User: The target is an SCP domain-containing protein from Peronospora.

Target sequence: MNIKGLFAFAVVVLTGVLNVEAEEKVAVVNPSSTFLNVLNTKRLAMGHAAVCYNSKLTSAAQWLADDNAKNDKVKTTGSDGSNATTRYKAVSMQPTKSAELVAGGQNSVETVLEAWNNGPSSNLFEDFQLIGLGYTFNATSTYKHYWVLDLASADNEFCDTV

Starting binder: QQERRERRERYRRAMEEFRRRLADSEDEDLRKYADLLRNRYAAKMRIVDEEDGEVEEFELPVFAGDDDDEEDEFLKRYFERLLAQ

The two are predicted to dock like this:
């Protein structure tokens, strides 16, 4: 469903200015499925295999997203001094290859992926198998929207069952 | 491997120059956008080297990613020119 087209018709009738501020002040609803689909479309277009969610990585990513939102920061270091490697160990995961991306302020899956794609983009399109996505909304914080993407390769880890 | 390292190094130099120019009060084209971006967007990545475990962290230039936003498109093109140097 094209929400933008339907919503724009209703919003234009009400006010011409609210669509931008409303999107910034409203949590993204359940971004997980949309994120995986958009990311895998990009990966497949670039010749990379699709990735899948892993609940251990999602737990690690969500912890940092919550921590960043609570502490008004966008960092890869947790307020408890943890980094991605120690958080993976805490969820019983020992990847052979890993990366962690963080972001604040982006109010959609597409904008957060574009922000991460503006870097040395090899992390999004390298041979990782597993990801975890954390997302937290905190309306009173500086960035409001907090995102964490963990990517890993690991021998004894599996995709979540769909 | 060497291409990945060279790409990351070009990126670091471009990002460092971008930050320097955003802080330069005499660059009027960038100054008006710096306040718009401050405290609205941030992005970073952390990479662990597979062989020696060394950690690299990159601060990313952040644009809204919406091509309709004139400020974001200007900054994206500006950063791309720095990368090309």
């Amino acid at each position: 469903m094209n929400i933008k087209g339907l919503f724009a018709f209703a919003v234009v009738v009400l006010t011409g200015v609210l669509n931008v501020e409303a999107e910034e002040k409203v949590a993204v609803v359940n971004p997980s499925s949309t994120f995986l689909n958009v990311l895998n479309t990009k990966r497949l277009a670039m010749g990379h295999a699709a990735v899948c969610y892993n609940s251990k990585l999602t737990s690690a990513a969500q912890w940092l997203a919550d921590d960043n939102a609570k502490n008004d920061k966008v960092k890869t270091t947790g307020s408890d001094g943890s980094n991605a490697t120690t958080r993976y160990k805490a969820v019983s995961m020992q990847p052979t290859k890993s990366a962690e991306l963080v972001a604040g302020g982006q109010n959609s899956v597409e904008t957060v992926l574009e922000a991460w794609n503006n870097g040395p983009s090899s992390n999004l399109f390298e041979d990782f198998q597993l990801i975890g996505l954390g997302y937290t909304f905190n309306a009173t914080s500086t960035y409001k929207h907090y995102w964490v993407l963990d990517l890993a390769s690991a021998d004894n880890e599996f995709c979540d069952t769909v | 491997q060497q291409e990945r390292r060279e790409r990351r190094e070009r990126y670091r130099r471009a990002m460092e120059e971008f930050r320097r120019r955003l802080a330069d009060s005499e660059d009027e084209d960038l100054r008006k956008y710096a306040d718009l971006l401050r405290n609205r967007y941030a992005a970073k990545m952390r990479i662990v080297d597979e062989e020696d475990g060394e950690v690299e962290e990159f601060e990313l230039p952040v644009f809204a990613g919406d091509d309709d936003d004139e400020e974001d498109e200007f900054l994206k093109r500006y950063f791309e020119r720095l990368l090309a140097q």

Reply: All structures and binding effects here come from computation rather than measurement.

User: What consequence does tryptophan in place of the binder's Arg40 have for binding?

Reply: Predicted binding is about unchanged. This helix position trades a salt bridge with the target's Glu24 for packing against its Val20 and Glu21, and the two may roughly balance. The starting binder remains the template for further substitutions.

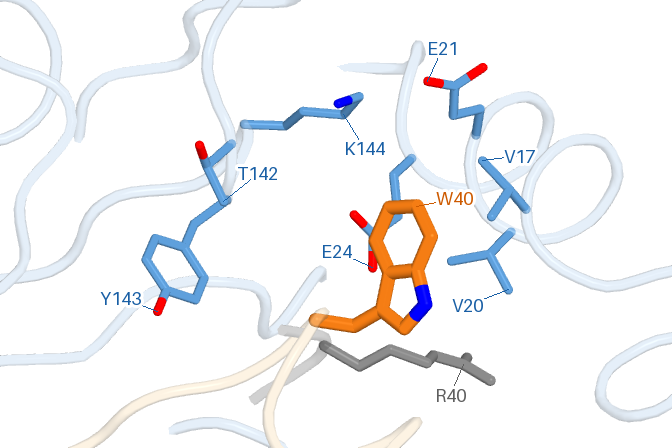
Tryptophan in place of Arg40 near target Val20, Glu21 and Glu24, with the old side chain gray, the new orange and the target blue. Dashes in these pictures mark polar contacts in a single prediction; some don't hold up in repeat predictions, and the text doesn't count them.

User: Is lysine in place of Glu57 enhancing, neutral or detrimental?

Reply: Strongly detrimental to predicted affinity, with no reliable bound arrangement. Glu57, in the binder's second strand, hydrogen-bonds to the target's Thr76. Lysine cannot accept that bond, which may explain the loss.

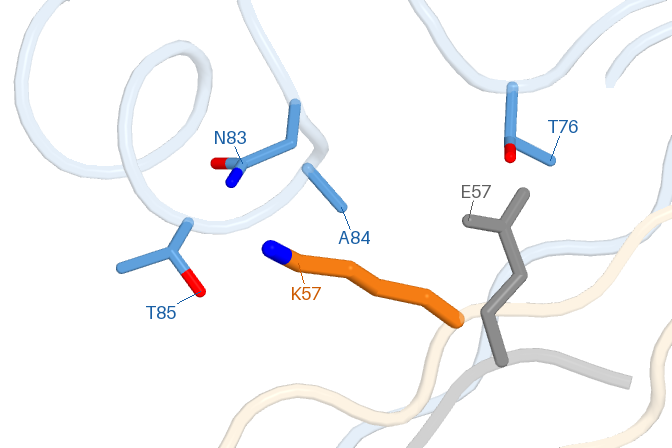
Lysine in place of Glu57, with target Thr76, Asn83 and Ala84.

User: Do glutamate in place of Met45 and aspartate in place of Ala64 make the binder stickier?

Reply: Yes, stickier in the prediction, and this design becomes the template. In the binder's first strand, Met45 rests against the target's Leu101 and Pro120. Glutamate keeps the Pro120 contact and adds a hydrogen bond to Ser121. Loop position 64 makes no lasting contact either way. Elsewhere, the binder gains hydrogen bonds, while its Glu50 loses a salt bridge to the target's Lys97. Neither substitution is tested alone, so the credit cannot be divided.

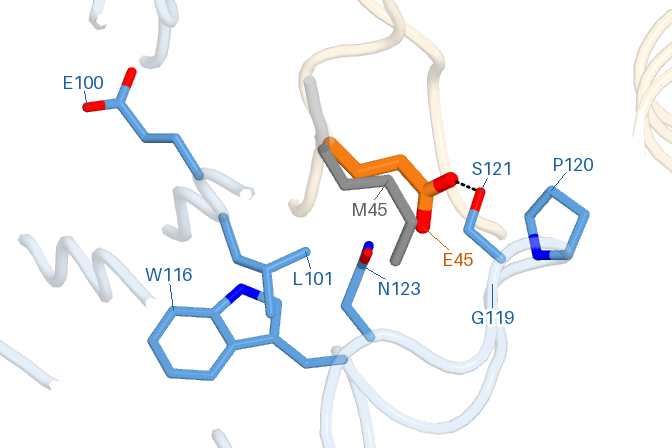
Glutamate in place of Met45, with target Leu101, Pro120 and Ser121.

User: What does aspartate in place of Glu45 do to binding?

Reply: Predicted binding becomes much weaker, with no dependable placement. Aspartate keeps the charge but is one carbon shorter, perhaps too short to lie against the target's Pro120 and reach Ser121.

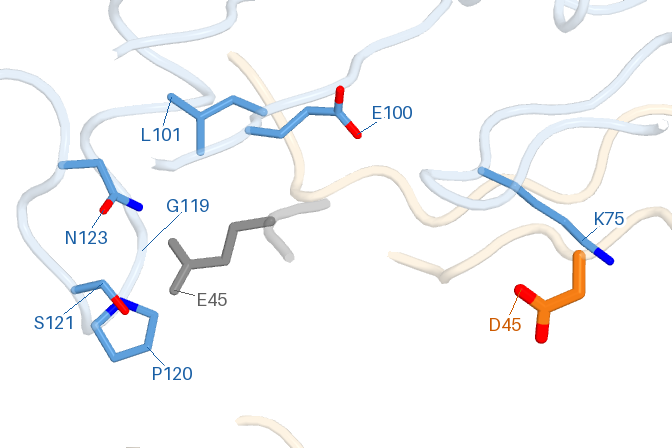
Aspartate in place of Glu45, with target Leu101, Pro120 and Ser121.

User: How would you classify tryptophan in place of Ala42 together with isoleucine in place of Glu45?

Reply: Highly detrimental, as modelled, leaving no convincing complex. The binder's Ala42 nestles against the target's Val74 and Tyr143 while its backbone pairs with Gly104. Tryptophan may crowd that spot, and isoleucine cannot hydrogen-bond to the target's Ser121. Either or both could be responsible.

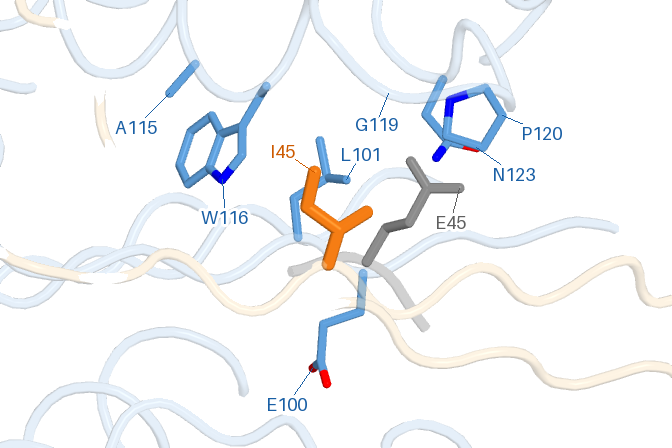
Isoleucine in place of Glu45, with target Leu101, Trp116 and Pro120.

User: Does phenylalanine in place of Lys44 make the binder stickier?

Reply: No, it is predicted to be far less sticky, with no settled position. Lys44, in the binder's first strand, lies against the target's Val74 and Val102, pairs backbones with Val102, and hydrogen-bonds to Val74's backbone. A rigid ring cannot supply that last bond.

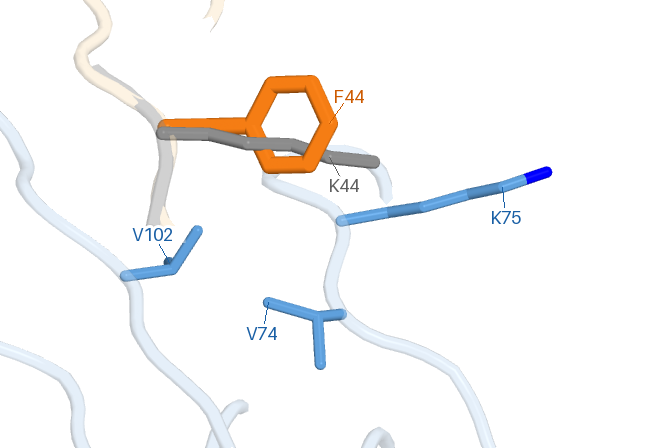
Phenylalanine in place of Lys44, with target Val74, Lys75 and Val102.

User: What follows from glutamate in place of Arg7?

Reply: Computed binding weakens sharply, and the docking becomes uncertain. From the binder's first helix, Arg7 touches the target's Pro120 and hydrogen-bonds to its backbone. Glutamate has no donor for that carbonyl oxygen, a plausible cause.

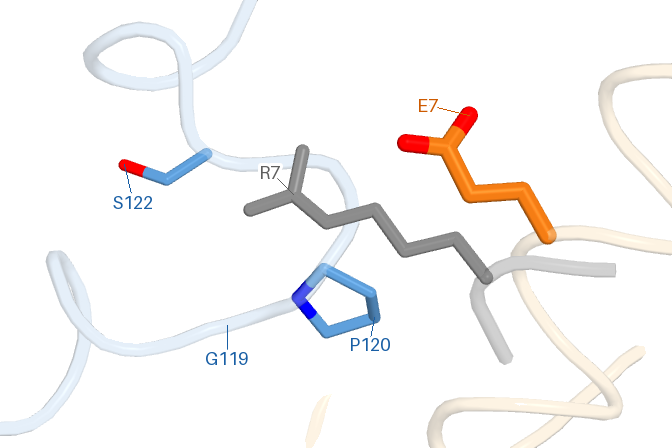
Glutamate in place of Arg7, with target Gly119, Pro120 and Ser122.

User: Where does arginine in place of Glu45 fall: enhancing, neutral or detrimental?

Reply: Severely detrimental in the prediction, with no trustworthy fit. Arginine may be too large for the spot by the target's Pro120 and Ser121, or its charge may be unsuitable. Since methionine is tolerated and aspartate is not, size seems to matter here.

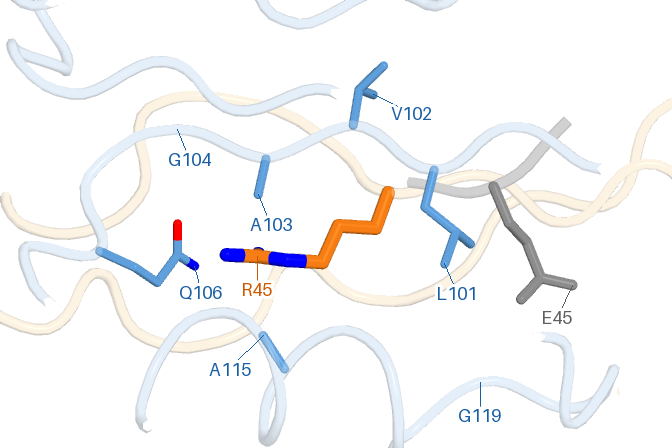
Arginine in place of Glu45, with target Leu101, Val102 and Ala115.

User: Is the binder stickier with glutamate in place of Arg38?

Reply: Yes, it is modelled as stickier, and this becomes the template. Both side chains, on the binder's second helix, only graze the target's Tyr143, so direct contacts do not explain the gain. Elsewhere, the binder's Glu45 picks up packing with the target's Leu101 and its Arg46 with Asn83, while a few other contacts lapse.

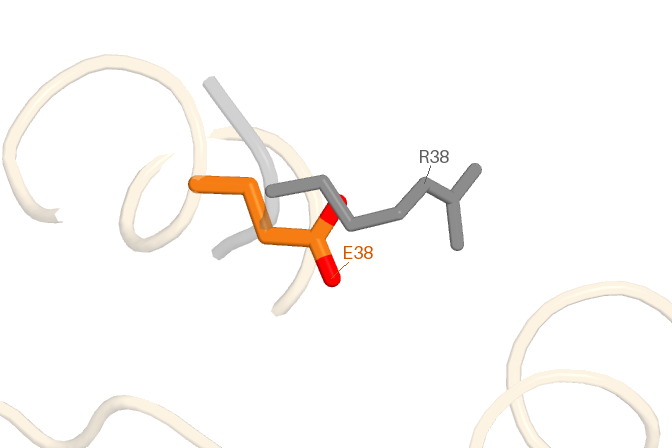
Glutamate in place of Arg38, with no target residue near enough to draw.

User: How does lysine in place of Glu50 affect binding?

Reply: Expected binding becomes far weaker, with no credible complex. In the current template, this binder loop residue again forms a salt bridge with the target's Lys97. Lysine probably turns that attraction into repulsion.

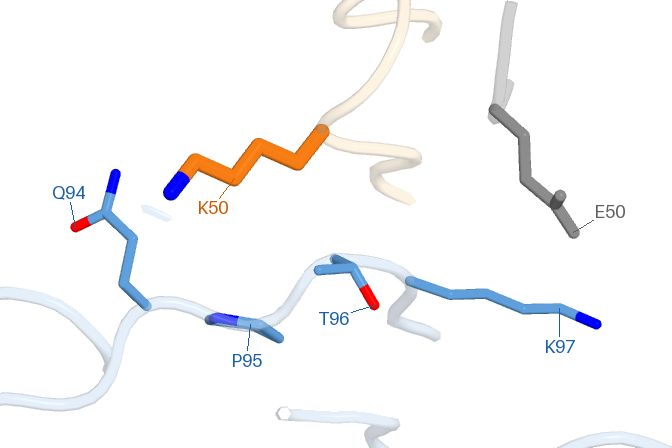
Lysine in place of Glu50, with target Pro95, Thr96 and Lys97.

User: How do you classify phenylalanine in place of Tyr11?

Reply: Enhancing for predicted affinity, so this design is the new template. In the binder's first helix, Tyr11 covers the target's Asn118, Gly119 and Pro120 and hydrogen-bonds to Asn118's backbone. Phenylalanine keeps only the Gly119 and Pro120 packing. That suggests the ring is what counts, though the contacts do not show why losing the hydroxyl helps.

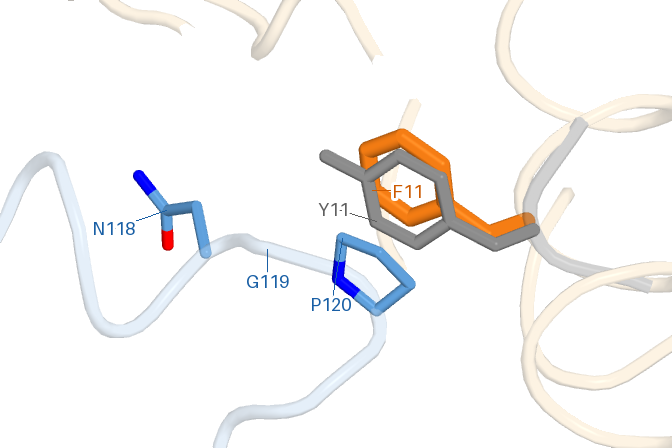
Phenylalanine in place of Tyr11, with target Asn118, Gly119 and Pro120.

User: Does leucine in place of Lys44 add stickiness?

Reply: No, the computed result is much less sticky, with no reliable docking. Like phenylalanine, leucine offers a greasy surface for the target's Val102 but no side-chain hydrogen bond to Val74's backbone. Together they suggest that lysine's amino tip matters.

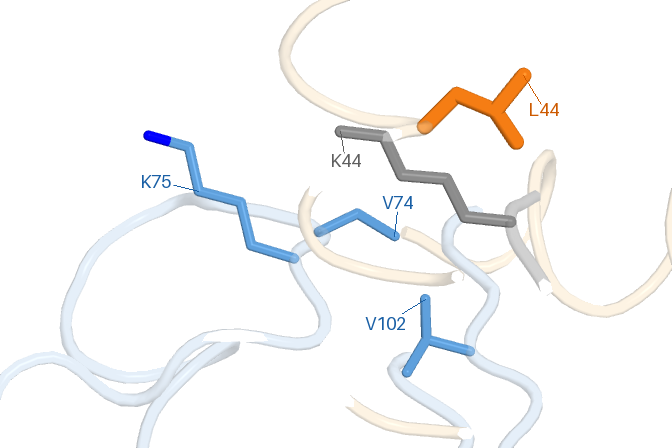
Leucine in place of Lys44, with target Val74, Lys75 and Val102.

User: What happens to binding with serine in place of Ile47?

Reply: Predicted binding drops steeply, and no clear placement emerges. The binder's Ile47 only brushes the target's Pro120 and Ser121, too little to explain this. Isoleucine favors strands, so it may support the binder's first strand in a way serine cannot.

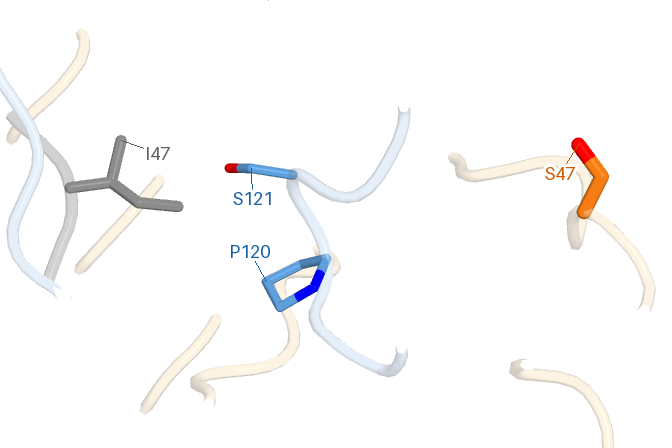
Serine in place of Ile47, with target Pro120 and Ser121.

User: Which class fits aspartate in place of Glu28?

Reply: Neutral, by prediction, and the template stays. Neither residue, in the binder's second helix, makes persistent contact with the target, and the charge is preserved.

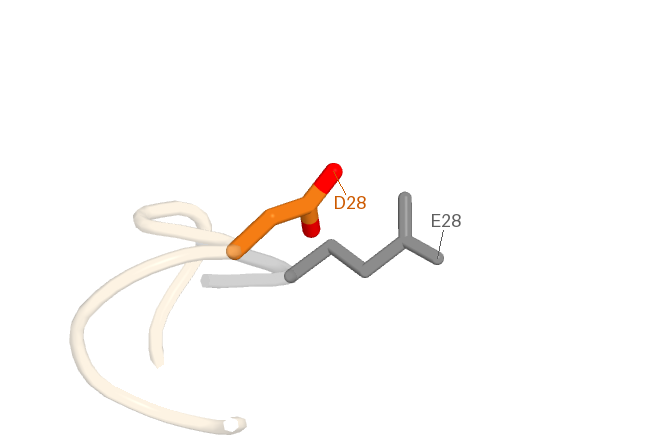
Aspartate in place of Glu28, with no target residue within drawing range.

User: Does phenylalanine in place of Ala42 make it stickier?

Reply: No, far less sticky as modelled, without a dependable bound position. A ring probably cannot fit against the target's Val74 and Tyr143 while the backbone pairs with Gly104. This suggests tryptophan here could also have been enough to spoil the earlier double substitution.

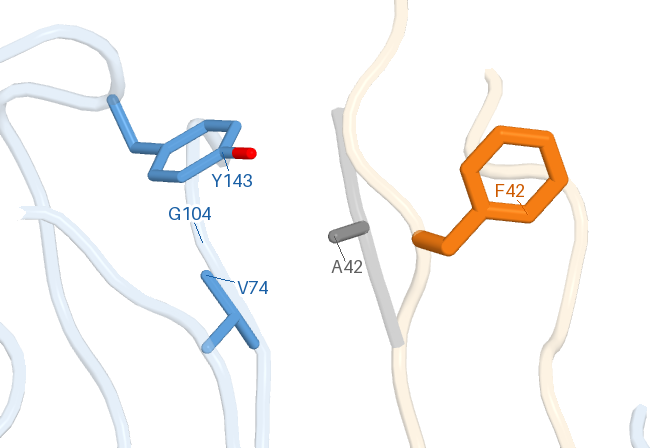
Phenylalanine in place of Ala42, with target Val74, Gly104 and Tyr143.

User: Which design is best overall?

Reply: The one carrying Phe11, Glu38, Glu45 and Asp64. It is predicted to bind far better than the starting binder, with a confidently modelled interface.

Its sequence: QQERRERRERFRRAMEEFRRRLADSEDEDLRKYADLLENRYAAKERIVDEEDGEVEEFELPVFDGDDDDEEDEFLKRYFERLLAQ

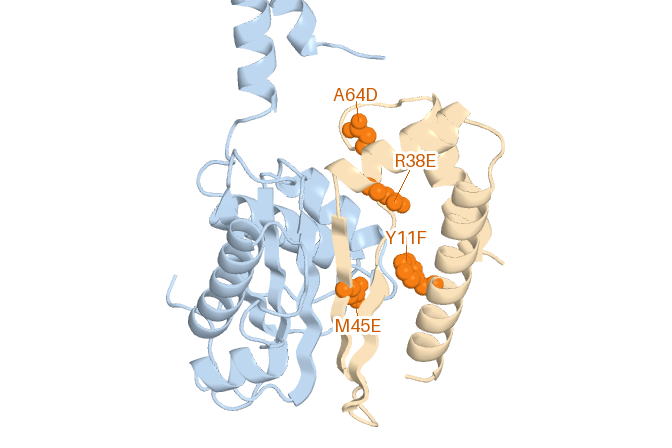
The final complex, with the target pale blue, the binder pale orange and the substituted side chains as orange spheres.

User: What does this target want from a binder?

Reply: The predictions favor a binder strand whose positions 42, 44 and 46 pair backbones with the target's Gly104, Val102 and Glu100. Along it, they favor small alanine at 42, hydrogen-bonding lysine at 44, glutamate at 45 reaching the target's Ser121, and isoleucine at 47.

Around the target's Gly119 and Pro120, they favor phenylalanine at binder position 11 and arginine at 7, alongside the untested Phe58 and Leu60. Glutamates at binder positions 50 and 57 suit the target's Lys97 and Thr76. Glutamate is also preferred to arginine at 38, for unclear reasons.

They disfavor bulky rings at 42, purely hydrophobic side chains at 44, aspartate or arginine at 45, serine at 47, and charge reversals at 7, 50 and 57.